Side-chain replacements in a nanobody designed against a phage tape measure protein

A strand glutamate, carrying its charge amid valines, isoleucines and a tyrosine, is the most distinctive residue of the site considered here. The target is a tape measure protein, or possibly one domain of it, from an unclassified member of the Caudoviricetes, and the binder is a nanobody of 119 residues. All structures and changes in binding come from prediction, and none has been measured.

Target sequence: MKVVKVVINVASTLFDLSDKALEKYSKLSGIPEYYLDARRISRHCPHLVRIVEEMGVEADTEDTALVIEEVKGDRYHILSTKEGVEYVITPEIVENIKWVRAI

Starting nanobody: QVQLQESGGGLVQAGGSLRLSCAASGITYIIPGMAWYRQTPGKQRERIAIILIFGSTNYVDSVKGRFTISRDDAKNTMYLQMNSLIPEDTAVYYCNLEALIDGEPEDFWGRGTQVTVSS

Predicted starting complex, target first:
Amino acid sequence: MKVVKVVINVASTLFDLSDKALEKYSKLSGIPEYYLDARRISRHCPHLVRIVEEMGVEADTEDTALVIEEVKGDRYHILSTKEGVEYVITPEIVENIKWVRAI
Amino acid sequence: QVQLQESGGGLVQAGGSLRLSCAASGITYIIPGMAWYRQTPGKQRERIAIILIFGSTNYVDSVKGRFTISRDDAKNTMYLQMNSLIPEDTAVYYCNLEALIDGEPEDFWGRGTQVTVSS
């Protein structure tokens, strides 16, 4: 089973990338920075994953906390709270998670 | 009705350790994320650690390397191992669960447990 690396923001702000990270993404992808919107970049994009892994906290803005979730499988969904905190789920997790009743 | 119960707080000397637990009971939901917050008097509640359903974590700098968050999904329980405690760690600690209800995330909070670190 393949593992997919997915970049999310767990801070209470919208997903974003530092200027340095966007510049690096522009170089790797060949897309001029003028056309880039961090929130439209695929969260499993190999260039994005590489940038976050290599730059660490330098990929963050002043307000973000980027993390990489390692998802088993090839489908994911990103949930976002009203405050912008992101979480990942998959069809397999939704189907297989059971709570033990306390009553 | 979801209930969160923190345990493991108390008084400890500087340099000591505590392990906090947060057990969830009630109606069963998917929990994509779990977190620990703390609050000192006169300050806003701050999130100090978060653990996601696939195991990724994030910590604020002040606790990184000293605190470890973990979760046991079979028991619907989250833990915070707190090592090398300092007086600045004195606070009320709250557990937080982000549950998925009808496709939307919703917060649940514990009542909090006092941790006091003496010099």

Residues are numbered sequentially along each chain, without an antibody numbering scheme. In the starting model, the glutamate, target E69, meets CDR2 of the nanobody, where it hydrogen bonds with F54 and S56 and lies against L52. Nearby, binder I50 touches target V10 and Y87, binder N58 touches V10 and V67, and framework R47 hydrogen bonds to the V10 backbone. CDR1 extends from target Y87 and I89 to V94, I97 and W99, while CDR3 covers target L79, T81 and Y87. Each mutant is made from the best design so far and compared with it.

1. Y29R and S56Q together give a large predicted loss, and the model cannot place the mutant reliably on the target. Binder Y29 has no persistent contact, whereas S56 hydrogen bonds to the backbone of target I68 and engages E69 through both its backbone and its side chain. A glutamine is probably too long for this close arrangement, although the effect of Y29R cannot be separated out.

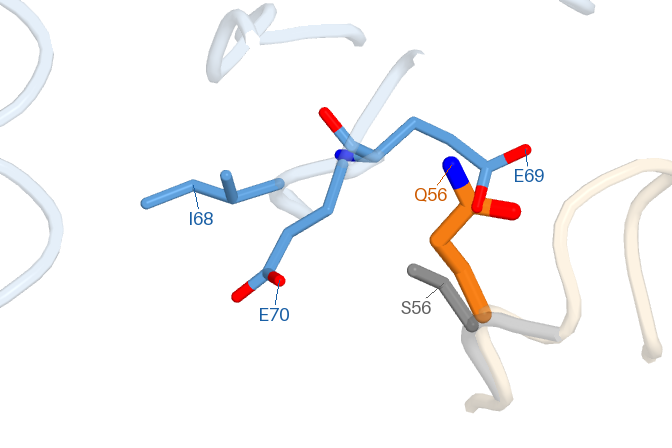
S56Q beside target I68, E69 and E70, with the mutant laid onto the earlier design's pose, the old side chain in gray, the new one in orange and target residues in blue. Here and below, any dashes link polar atoms that lie close in one sampled model; a bond that most other predictions lack is treated as absent in the text.

2. With Y29V and F54A, the modelled interface deteriorates sharply. Binder F54 rests against target E69, V71, T90 and I93, and its backbone hydrogen bonds to E69. Alanine could in principle keep that bond but cannot cover the same surface. Removal of the ring is thus the likelier reason that no dependable complex emerges, though Y29V may contribute.

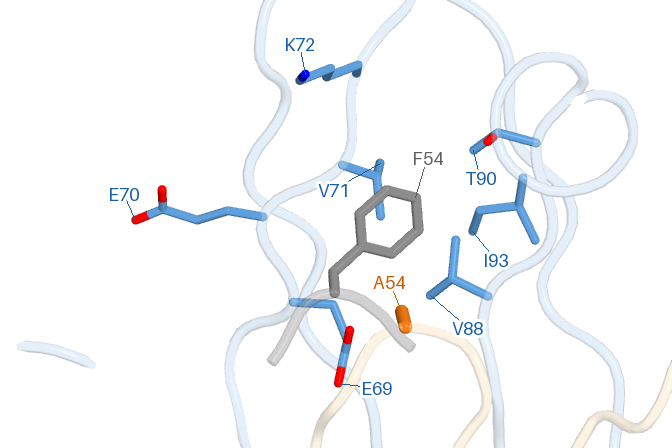
F54A among target residues including E69, V71, T90 and I93.

3. L52P alone is predicted to be highly damaging. The CDR2 leucine lies against target V10, E69 and Y87, and with proline in its place the binding position becomes uncertain. Proline has less reach, restricts the backbone and lacks an amide hydrogen, so it may both remove nonpolar contact and distort the loop that carries binder F54 and S56.

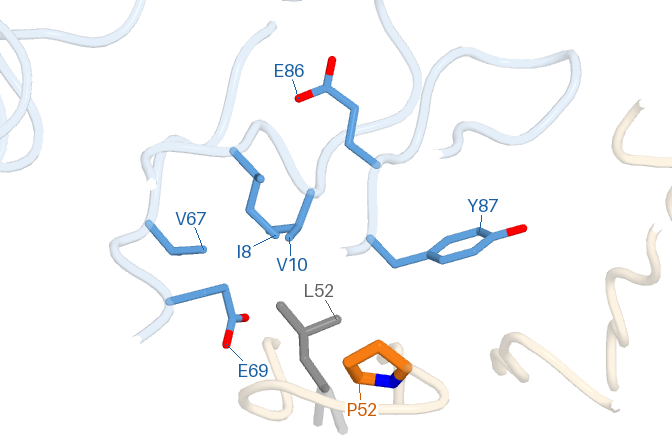
L52P with the surrounding target residues, including I8, V10, E69 and Y87.

4. The mutant carrying L52F and G55R comes out far behind in the prediction. It has no trustworthy placement from which to read new contacts. Phenylalanine keeps position 52 nonpolar but may fit poorly between target V10, E69 and Y87. Binder G55 only grazes E69, and although an arginine might pair with that acid, the turn may need the flexibility of glycine. Either replacement could account for the loss.

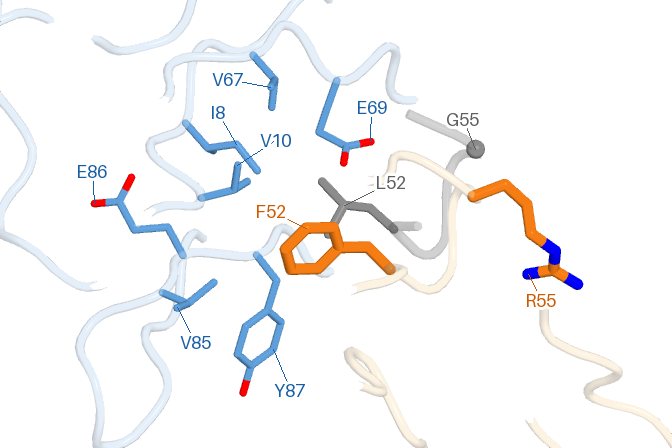
L52F and G55R near target V10, V67, E69 and Y87.

5. E98N, in CDR3, is predicted to boost binding. The original glutamate contacts target T81 and Y87, while the shorter asparagine touches only Y87. Because no contact is added, the contacts alone do not explain the gain. One possibility is that a neutral amide costs less than a carboxylate to shield from water beside the tyrosine ring. E98N is carried forward.

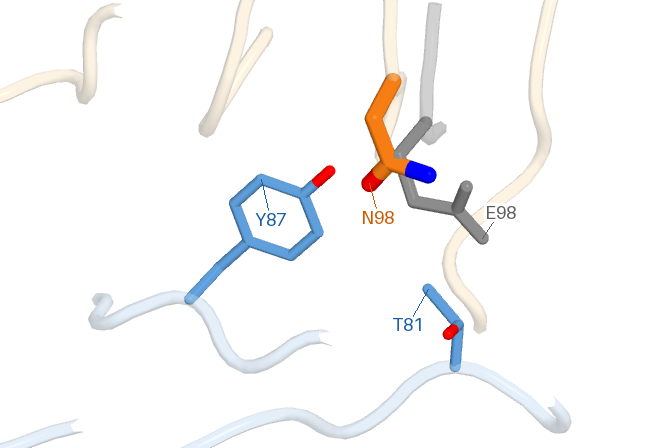
E98N next to target T81 and Y87.

6. The conservative pair I101V and D102E is predicted to be tolerated, with no clear gain. Both original CDR3 residues only brush target W99, and neither new residue holds a steady contact. These positions appear to lie at the margin of the interface, and the replacements are not kept.

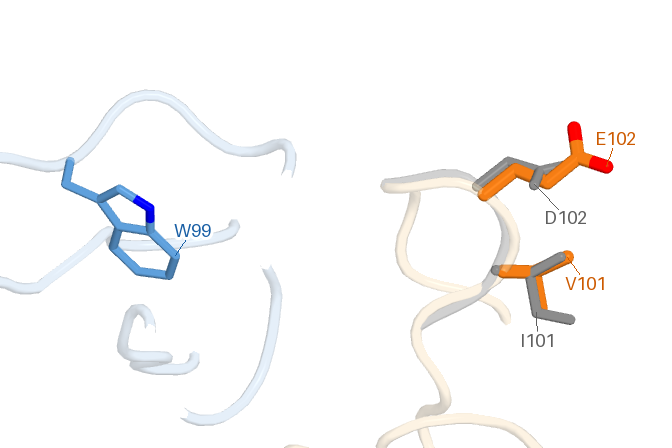
I101V and D102E shown with target W99.

7. Combining L52W with S56H is predicted to diminish binding greatly. In the best design so far, binder L52 fits against target I8, V10, E69 and Y87, and S56 retains its hydrogen bonds to I68 and E69. Both replacements bring larger rings into this region, and the mutant finds no well-defined position. Crowding is a reasonable inference, but it cannot be assigned to either ring alone.

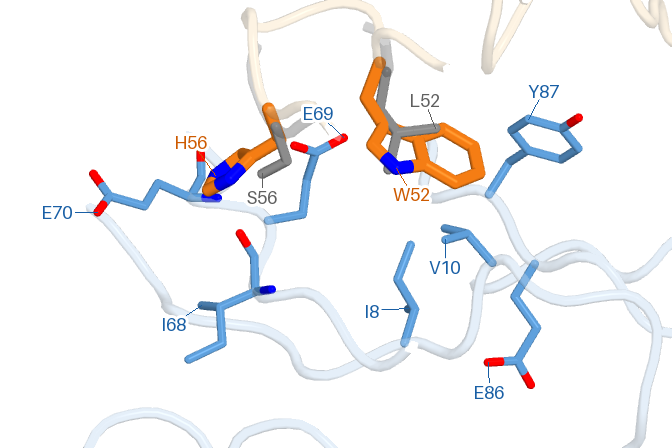
L52W and S56H near target V10, I68, E69 and Y87, with the mutant superimposed on the earlier design's pose.

8. I30P, in CDR1, leaves predicted binding essentially unchanged. The isoleucine touches target I93, V94 and I97, whereas proline reaches only I93. The extra contacts on this helical part of the target may be worth little, or a stiffer loop may compensate for their loss. The best design so far keeps I30.

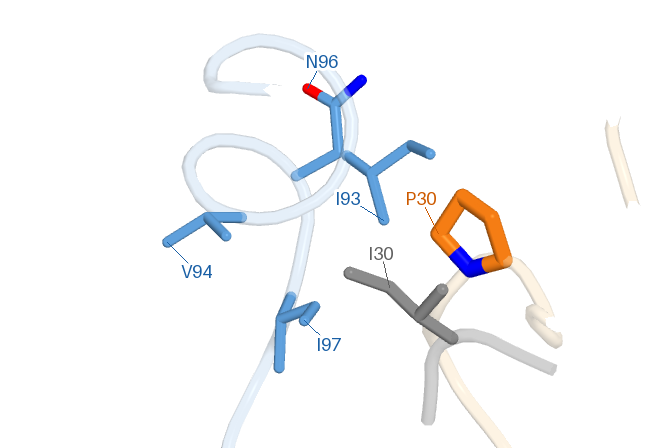
I30P facing target I93, V94, N96 and I97.

9. When P32L is paired with F54N, the modelled interface deteriorates. Binder L32 keeps the proline's contact with target Y87 but loses I89. N54 hydrogen bonds to target E69, yet gives up the phenylalanine's backbone bond and its packing against E69, V71, T90 and I93. Binder S56 also loses its bond to I68, along with its backbone bond and packing to E69. New contacts from binder R47 to target V10 and from P105 to L79 do not compensate. The loosening of CDR2 points to F54N as the likelier cause, without isolating it.

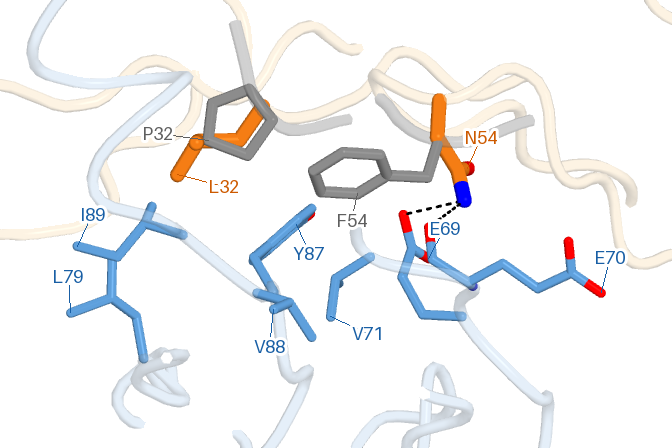
P32L and F54N with target residues including E69, V71, Y87 and I89.

10. D102F comes out level in the prediction and is not retained. The aspartate makes only glancing contact with target W99. A phenylalanine might be expected to stack on that tryptophan, but the modelled ring forms no lasting contact with the target.

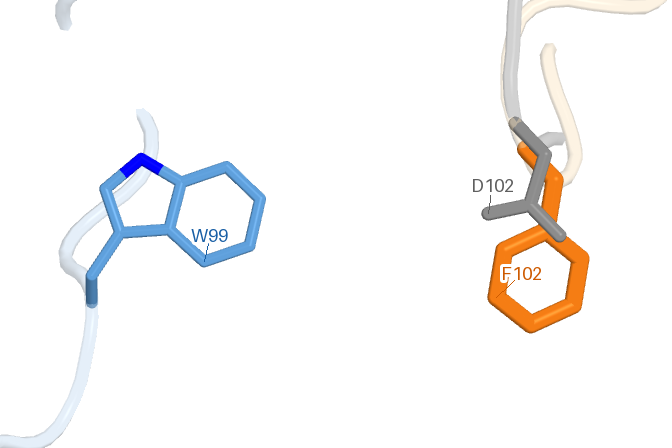
D102F shown with target W99.

11. Y29I together with S56R is predicted to be severely damaging. No reliable complex is obtained, even though arginine is complementary in charge to target E69. As in mutant 1, the position 29 side chain has no steady contact to lose, which suggests that the compact hydrogen-bonding geometry of binder S56 matters more than a positive charge. A role for Y29 in shaping CDR1 remains possible.

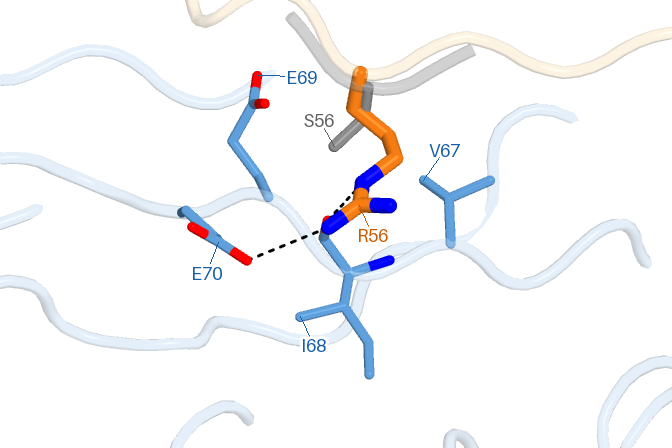
S56R alongside target V67, I68, E69 and E70.

12. The single replacement L100D produces a large predicted loss. In the best design so far, this CDR3 leucine lies on target L79 and I89, and with aspartate the model no longer settles on a binding position. A short, charged side chain probably pays to shed water against these nonpolar residues while gaining little in return.

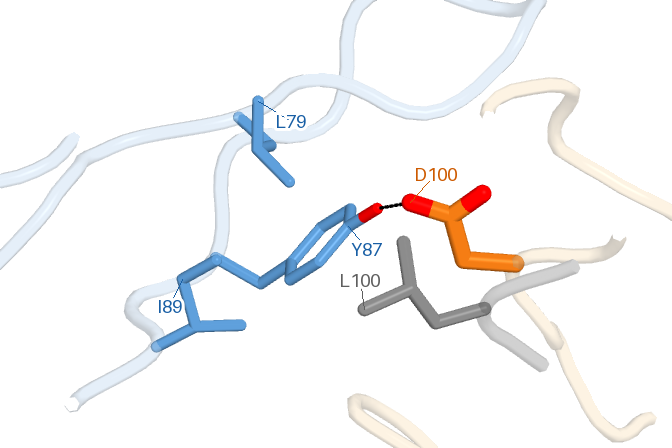
L100D near target L79, Y87 and I89.

13. D102Y is neutral in the prediction. Like phenylalanine, tyrosine fails to turn the faint contact with target W99 into a stable one, which supports the view that binder position 102 contributes little. D102 stays in place.

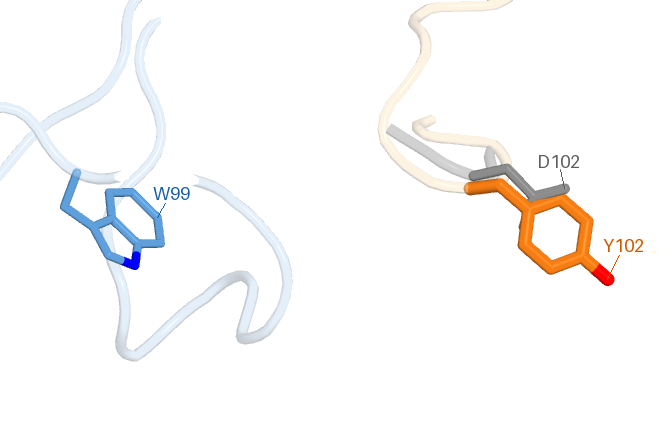
D102Y shown with target W99.

14. S56L and L100V put the mutant far behind in the prediction, with its placement unresolved. Leucine lacks the hydroxyl that binder S56 offers to the target strand at I68 and E69, and it takes more room. Valine remains nonpolar but may be too short to reach target L79 and I89 as L100 does. Either change, or both, could be responsible.

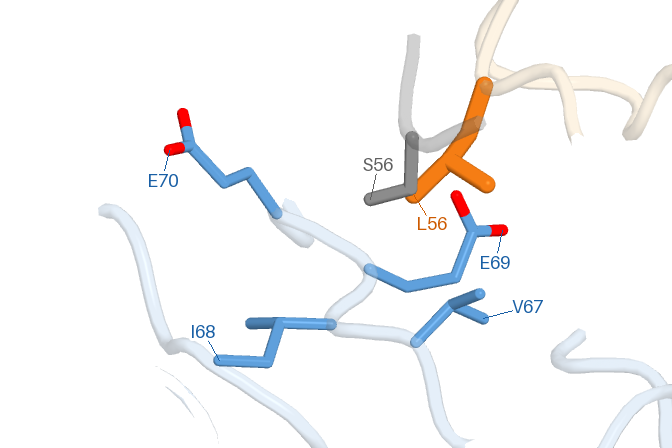
S56L alongside target V67, I68, E69 and E70.

15. P32L combined with I53Y gives a large predicted gain. Binder L32 again touches target Y87 without I89, and Y53 takes over the isoleucine's contact with target I93. Elsewhere, binder R47 gains packing against V10 and P105 against L79 and Y87, while binder I30 loses I97 and L100 loses L79. These shifts suggest a small reseating of the nanobody, and the larger side chains may cover Y87 and I93 more fully. Unlike mutant 9, this one preserves F54 and the S56 hydrogen bonds. Neither replacement is tested alone, so the gain belongs to the pair, and both are carried forward.

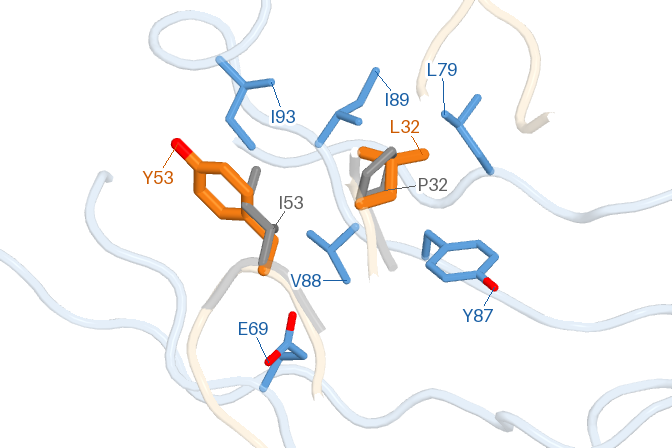
P32L and I53Y among target residues including L79, Y87, I89 and I93.

16. With I30P and D107E, the modelled interface improves. Binder I30 by now touches only target I93, whereas P30 reaches both I93 and I97. D107 skims target Y87, and E107 has no consistent contact. Binder N98 gains a hydrogen bond to Y87, while R47 loses its packing against V10. Since I30P is neutral in mutant 8, the benefit may reflect the changed surroundings, an indirect effect of D107E, or both. Both replacements are kept.

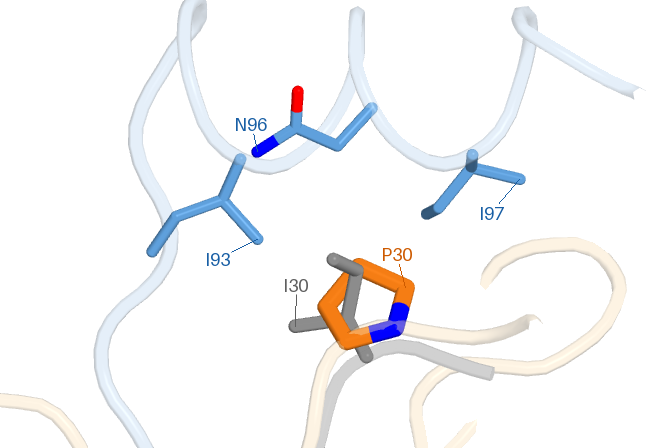
I30P facing target I93, N96 and I97.

Mutant 16 is the best design overall. It carries I30P, P32L, I53Y, E98N and D107E, has a confidently modelled interface, and comes out far ahead of the starting nanobody in the prediction.

Final nanobody: QVQLQESGGGLVQAGGSLRLSCAASGITYPILGMAWYRQTPGKQRERIAIILYFGSTNYVDSVKGRFTISRDDAKNTMYLQMNSLIPEDTAVYYCNLNALIDGEPEEFWGRGTQVTVSS

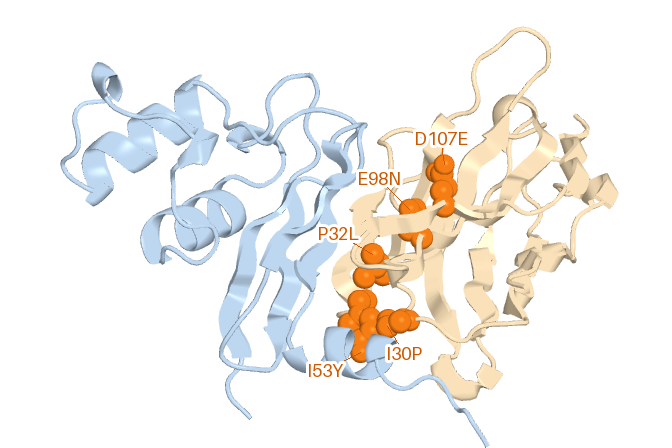
The whole final complex, with the target in pale blue, the binder in pale orange and the side chains that differ from the start as orange spheres.

The predictions favor a binder that holds target E69 with closely fitted hydrogen bonds and covers the nonpolar surface around it. In CDR2, this means serine at 56 to bond with target I68 and E69, phenylalanine at 54 to lie across V71, T90 and I93, and leucine at 52 between V10 and Y87. In CDR3, they favor leucine at 100 against target I89 and a neutral asparagine over glutamate at 98 beside Y87. Leucine at 32 and tyrosine at 53, on target Y87 and I93 respectively, are favored as a pair, and in their presence so is proline at 30 together with glutamate at 107. The replacements tried at binder positions 101 and 102 make little difference.

The clearest things to avoid are proline at 52 and aspartate at 100, each predicted to be highly damaging alone. Aromatic rings at 52, smaller side chains at 54 and larger ones at 56 also appear unfavorable, although that evidence comes entirely from double mutants.